# Minibinder substitutions against PhnH

The target was the phosphonate C-P lyase system protein PhnH from Pseudomonadota.

Target sequence: MTFLTVWQAHTQQRLFRRLLDAFAYPGRLFDAADSGTNARLAILATLLDAEVDLADPHELVTHEDWLRLMAAVAAPEQARFVVADAARAPDFTPAFGSLESPEFGATLVLEVQQLGAGTPLLLTGPGIASQTRLAVQGLHPAWIEQRAVWVSAYPLGVDIILCDATHFAALPRTTHIVWEDR

Starting binder: MSKFDYLFSEGFLDRDIKKLNKIIGVLTSEDSSEEEKRFAEEMLPILVEAIKELIEEIKEEEEQ

The predicted pose of the binder on its target:
Amino acid sequence: MTFLTVWQAHTQQRLFRRLLDAFAYPGRLFDAADSGTNARLAILATLLDAEVDLADPHELVTHEDWLRLMAAVAAPEQARFVVADAARAPDFTPAFGSLESPEFGATLVLEVQQLGAGTPLLLTGPGIASQTRLAVQGLHPAWIEQRAVWVSAYPLGVDIILCDATHFAALPRTTHIVWEDR
Amino acid sequence: MSKFDYLFSEGFLDRDIKKLNKIIGVLTSEDSSEEEKRFAEEMLPILVEAIKELIEEIKEEEEQ
Repeated sequence: MTFLTVWQAHTQQRLFRRLLDAFAYPGRLFDAADSGTNARLAILATLLDAEVDLADPHELVTHEDWLRLMAAVAAPEQARFVVADAARAPDFTPAFGSLESPEFGATLVLEVQQLGAGTPLLLTGPGIASQTRLAVQGLHPAWIEQRAVWVSAYPLGVDIILCDATHFAALPRTTHIVWEDR
Repeated sequence: MSKFDYLFSEGFLDRDIKKLNKIIGVLTSEDSSEEEKRFAEEMLPILVEAIKELIEEIKEEEEQ
């Protein structure tokens, strides 16, 4: 598998179907390893187009990949997509959209150390029959605390995609999240 | 999933045509750096192949 795989049409279409499924089934893990690159770039390459802006406040995206993505640069307070290191506490307030266009709320691609290991989150809401567990390692607790505020005025809010090197899971703004043992 | 509800093959085709136009702009501009041109040249054949695949998939969907 080569770095070119992630840019192929069939690769991105396959990843897009998995991303749609991730939002339909919050907390379920989906594989990105067949993309030929890390999940962070696989998600961005699939979801960004030339007119959508990206904020990268933690410099996770290399200069070379910026050139390949061709995304517009924006500040994290205004960007439609923000990619960030989840081990660091959030130091920005993302865009929440508007009542007329709640879909303009940011999508946060948060890179964690590992999905499927570490501290469990308990998830409820649409797409979850009763409750589900999502174990995560390397997610600073302030992300969950701040998210609760950011999504508090539905339909405004943000959507989160958590990823590690090989997998991802989505946390739509409609998902209720608590740490296990609460 | 509000921002992810675009058409499958047709949405990707439209996006990749826009990227192709941007690549052509980089390759034809005197303001582009040598590095920008090098990466645009690298991506051009990849994007052309992606567009061909998307056109073929749209044709197959219409035959179904």

All structures and binding effects here were computed, and experiments would be needed to confirm them.

## 1. Round 1: F4Y and M43Y

Binder F4, in helix 1, lay against target F16, F23, L47 and F81, while M43, in helix 2, touched target W7 and R68. Replacing both with tyrosine was strongly disfavored by the calculation, and the starting design remained the reference. The variant could not be placed reliably on the target. An added hydroxyl or extra bulk may have fitted poorly, but neither site was tested alone.

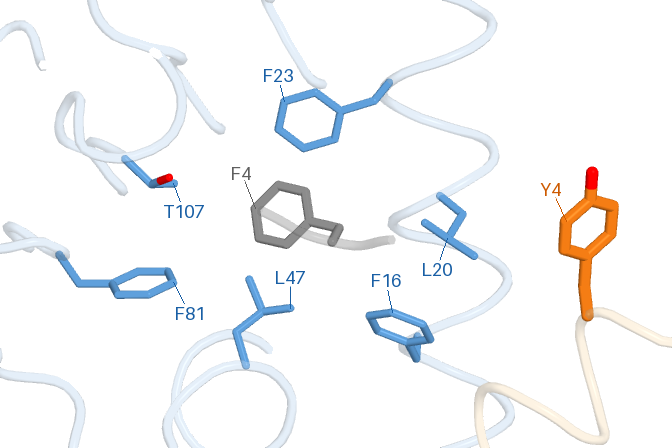
F4Y overlaid on the earlier design's pose near target F16, F23, L47 and F81, with the old side chain gray, the new one orange and target residues blue. The close-ups each come from a single predicted structure, whose polar contacts are dashed; some don't hold up in repeat predictions, and the text doesn't count them.

## 2. Round 2: E35D and E53V

In binder helix 2, E35 hydrogen-bonded to target H63 and touched L67, while E53 met target A9 and hydrogen-bonded to H10. The pair was predicted to improve binding and became the reference. The shorter D35 still reached H63, and V53 stayed against A9 without the H10 bond. A less flexible acid or a nonpolar neighbor for A9's methyl group could account for the gain.

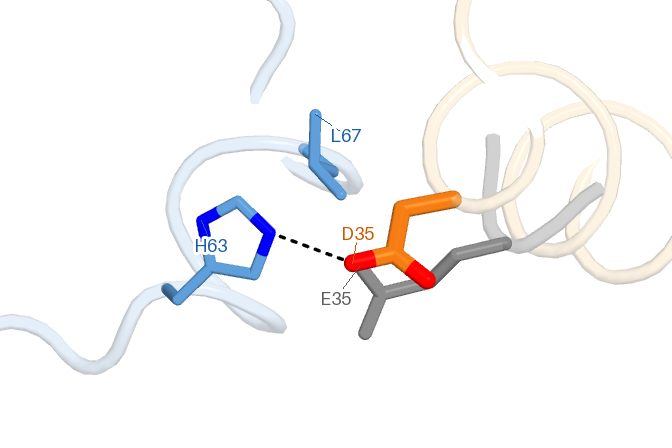
E35D with target H63 and L67.

## 3. Round 3: R15H and K19R

Binder R15, in helix 1, hydrogen-bonded to target Q12 and the backbone of A45, T46 and L48, and touched D49. Binder K19 rested on target A50 and M70. The substitutions brought a large predicted loss and were dropped. H15 retained only the D49 contact, while R19 reached target W7 and the backbone of L48 and L69. Binder D14 also came near the like-charged target D49, and binder D35 lost its H63 bond. These shifts did not single out a cause.

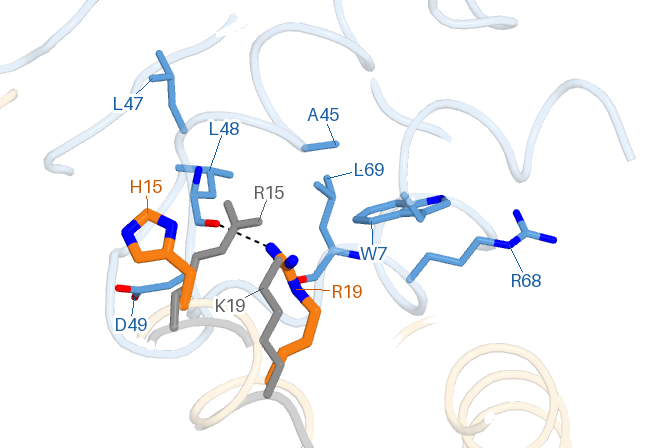
R15H and K19R with target W7, A45, L48, D49 and L69.

## 4. Round 4: F8L and K22Y

On binder helix 1, F8 touched target F16 and L20, and K22 hydrogen-bonded to the backbone of target A50 and M70. This pair was expected to hurt, so the reference stood. L8 kept only F16, Y22 lay on M70 without the backbone bonds, and binder D35 lost its bond to target H63. Lysine's flexible amine probably suited those loop carbonyls better than a rigid ring, though L8 may have contributed.

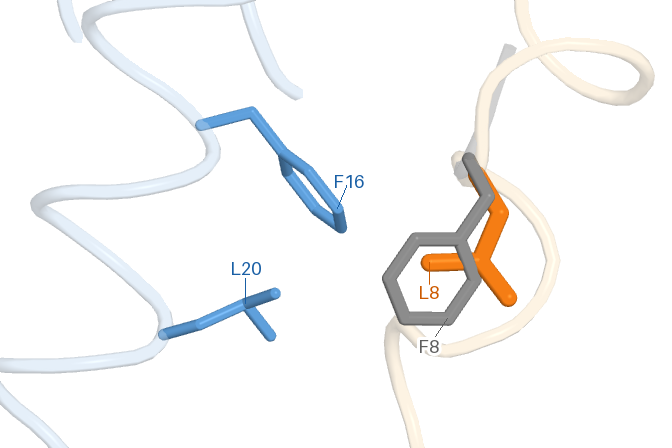
F8L with target F16 and L20.

## 5. Round 5: R15H and F39I

Binder R15 held its hydrogen bonds to target Q12 and the backbone of A45, T46 and L48. Binder F39, in helix 2, covered target E64, L67 and R68. The calculation favored the variant, which became the reference.

H15 hydrogen-bonded to target D49, and I39 covered the same residues as the larger ring had. Binder D5 and R38 gained salt bridges to target R17 and E64, respectively, while binder K3 left target E103, G105 and T107. A small shift in binding position may have allowed better charge pairing. R15H was evidently not harmful in every combination.

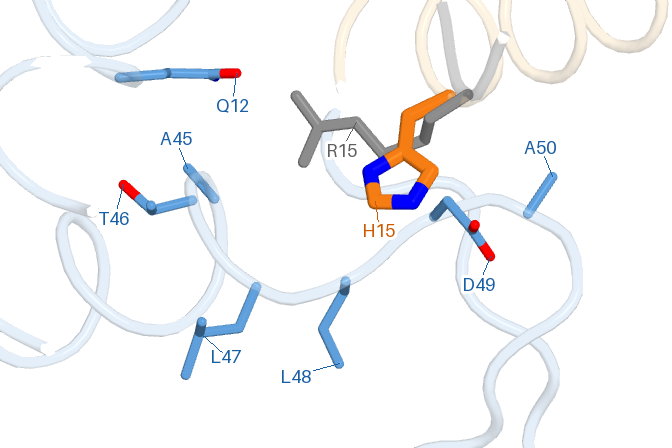
R15H with target Q12, A45, T46, L48 and D49.

## 6. Round 6: F4I and E36D

Binder F4 now rested on target L20, and E36, in helix 2, only grazed target L67. The substitutions were predicted to impair binding and were not kept. D36 settled against L67, but I4 had no lasting target contact. Binder D35 also lost target H63, and binder M43 lost target M70. Isoleucine, which branches close to the backbone, may have lacked the reach for L20.

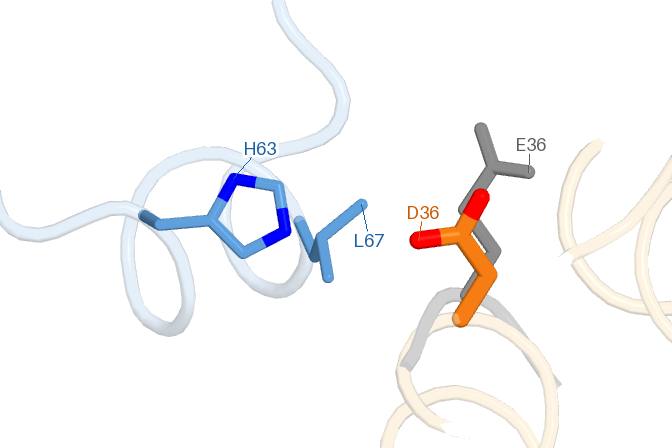
E36D with target H63 and L67.

## 7. Round 7: R38H and A50D

In binder helix 2, R38 formed a salt bridge with target E64, and A50 sat against target A9. The pair was predicted to be very harmful, leaving the reference unchanged. H38 made no persistent contact. D50 touched target Q8 and A9 and hydrogen-bonded to A9's backbone, but binder V53 lost A9 and binder E57 lost its bond to target H10. Both the missing salt bridge and a charge crowded into a snug nonpolar site were plausible causes.

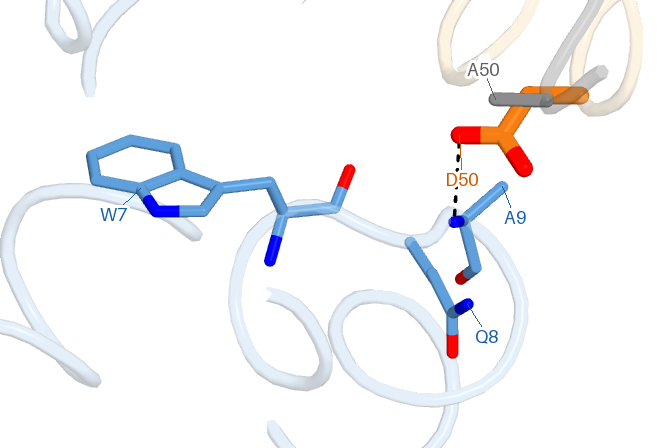
A50D with target W7, Q8 and A9.

## 8. Round 8: F8I and S9A

Binder F8 touched target F16, R17 and L20, and its neighbor S9 hydrogen-bonded to target Q13. The result was a predicted gain, and this variant became the reference. I8 lay against target Q13 and F16, binder A9 only brushed Q13, and binder K22 gained a backbone bond to target A50. Isoleucine's compact shape or alanine's preference for helices may have outweighed the lost serine bond.

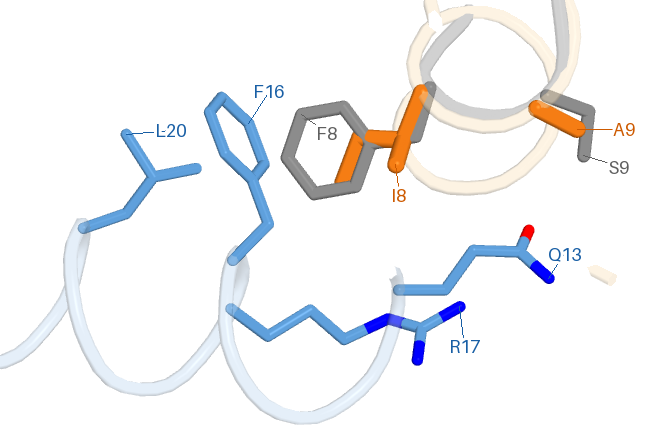
F8I and S9A with target Q13, F16, R17 and L20.

## 9. Round 9: F4L and E57Q

Binder F4 contacted target L20, and E57, late in helix 2, hydrogen-bonded to target H10 and Q13. The substitutions were predicted to be harmless but no improvement, so the reference stayed. Binder L4 preserved the L20 contact, unlike I4 earlier, and Q57 kept only the Q13 bond. Neither the ring nor the negative charge appeared essential.

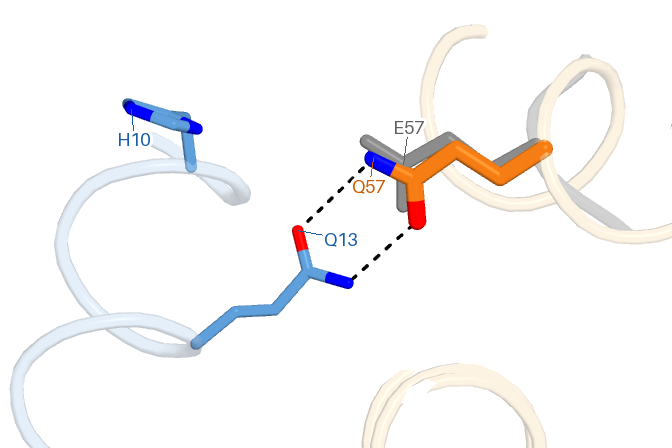
E57Q with target H10 and Q13.

## 10. Round 10: F4L and K19R

Binder F4 lay on target L20, while binder K19 touched target M70 and hydrogen-bonded to the backbone of R68. The calculation showed no clear preference, and the pair was not adopted. Binder L4 again reached L20, and R19 lay against target W7 and M70 without the backbone bond. The added packing may have offset that loss.

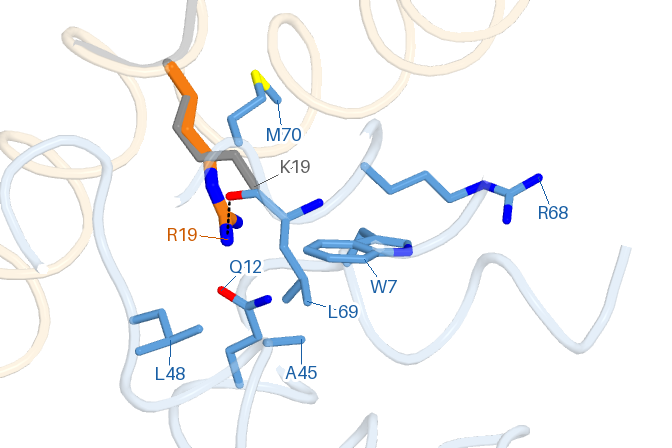
K19R with target W7, R68 and M70.

## 11. Round 11: I55A and E62L

Binder I55 and E62, toward the end of helix 2, had no consistent target contacts. Changing them was expected neither to help nor to hurt, and the reference was retained. A55 and L62 also stayed clear of the target, which probably explained the indifference.

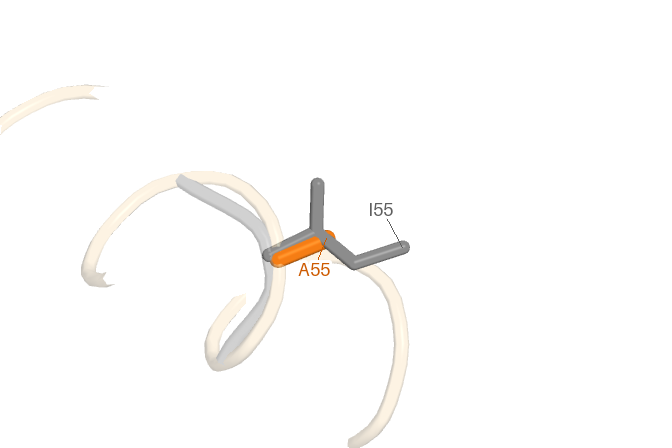
I55A, with no target residue close enough to draw.

## 12. Round 12: I8K and E36I

Binder I8 sat against target Q13 and F16, and binder E36 made glancing contact with target L67. The variant was expected to hurt binding badly and was discarded. I36 rested on L67, but K8 found no stable partner. Binder D5 lost its salt bridge to target R17, and binder D35 lost target H63. Lysine probably suited neither the nonpolar F16 nor the nearby positive R17, although I36 could have shared the blame.

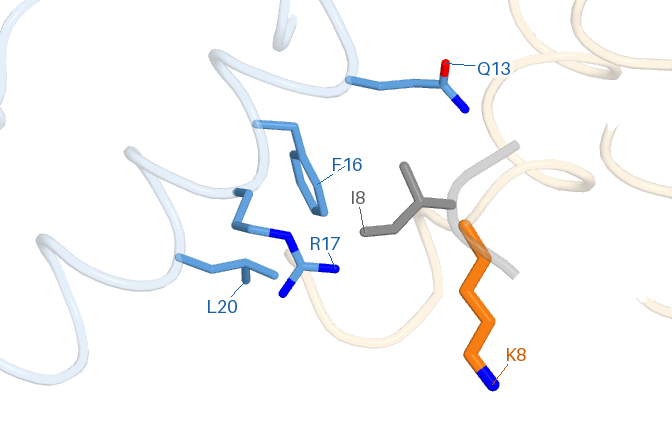
I8K with target Q13, F16, R17 and L20.

## 13. Round 13: K19R and L47T

Binder K19 touched target M70 and bonded to the backbone of R68, whereas binder L47, in helix 2, had no regular target contact. Predicted binding was about the same, so the reference stood. R19 kept the backbone bond and exchanged M70 for W7, while T47 stayed off the interface. With K19R tolerated again, the loss in round 3 seemed to depend on its pairing with H15 or on the earlier background.

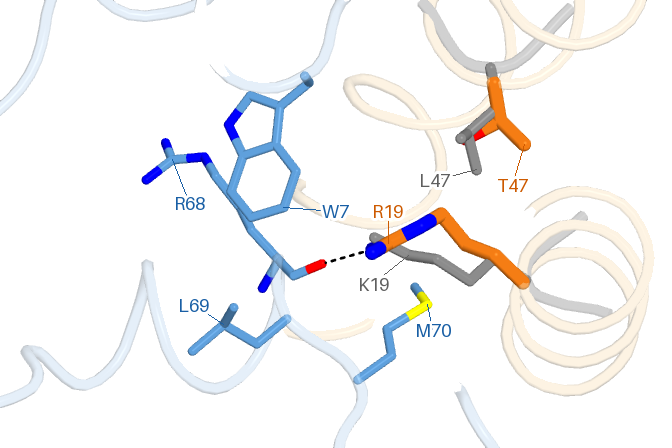
K19R and L47T with target W7, R68 and M70.

## 14. Round 14: V26I and E61D

Neither binder V26, in helix 1, nor E61, in helix 2, engaged the target steadily. The substitutions were predicted to be neutral and were not carried forward. Both new residues remained outside the interface, where such conservative changes probably mattered little.

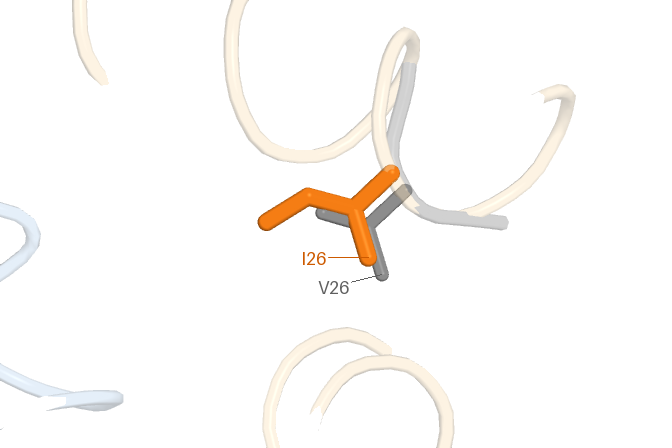
V26I, with no target residue near enough to show.

## 15. Round 15: D35N and E57D

Binder D35 lay against target H63 and hydrogen-bonded to it, while binder E57 bonded to target H10 and Q13. The calculation disfavored this pair, and the reference held. N35 only skimmed target H63, E64 and L67, whereas D57 kept its hydrogen bonds. The lost H63 bond was the visible difference, but the shorter acid at 57 may also have carried a cost.

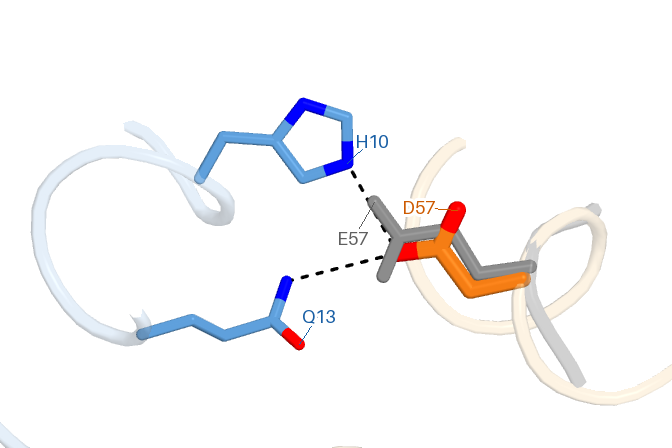
E57D with target H10 and Q13.

## 16. Round 16: F12V and D35T

Binder F12, in helix 1, covered target Q12, Q13 and F16, and binder D35 bonded to target H63. There was no clear predicted gain or loss, so the reference was kept. V12 lost F16, T35 only brushed H63 and L67, and binder K22 lost its backbone bonds. Meanwhile binder F4 gained target R17 and binder I8 gained target L20, which may have compensated. The H63 bond was therefore not always required.

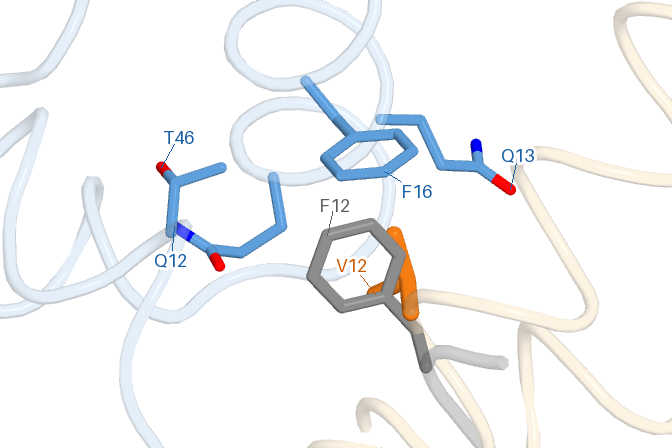
F12V with target Q12, Q13, F16 and T46.

## What the predictions favor

The best design came from round 8 and carried F8I, S9A, R15H, E35D, F39I and E53V. Its modelled interface was confident, and it was predicted to bind far better than the start. Because substitutions came in pairs, their individual contributions remained uncertain.

Final binder: MSKFDYLIAEGFLDHDIKKLNKIIGVLTSEDSSEDEKRIAEEMLPILVEAIKVLIEEIKEEEEQ

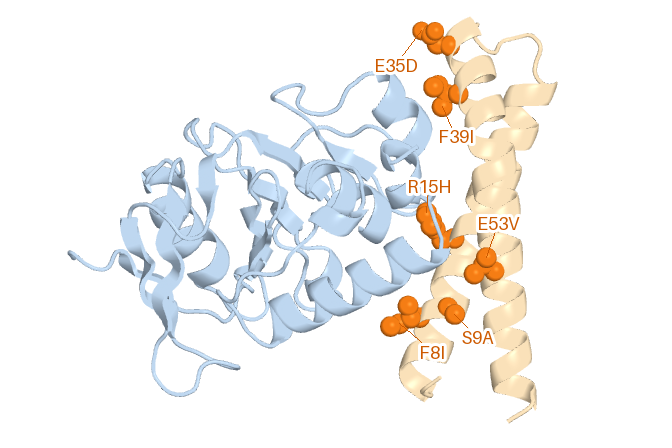
The final complex, with the target pale blue, the binder pale orange and side chains that differ from the start as orange spheres.

On binder helix 1, the predictions favor nonpolar residues facing target Q13, F16 and L20: phenylalanine or leucine at 4, isoleucine at 8, and phenylalanine or valine at 12. Binder H15, K18 and K22 supply polar contacts to the target loop from L48 to E51, while lysine or arginine at 19 reaches the target's W7 or M70.

On helix 2, they favor nonpolar I39, M43 and I46 against target L67, R68, W7 and L4, and compact A50 and V53 against target A9. Charged partners complete the interface: binder D5 with target R17, R38 with E64, E42 with R68, D35 with H63, and E57 with H10 and Q13.

The largest predicted losses argue against tyrosines at binder 4 and 43, a charge at 8 or 50, and giving up R38, although each was tested only within a pair. H15 combined with R19 also warrants caution. Changes away from the interface, at 26, 47, 55, 61 and 62, offered no predicted benefit.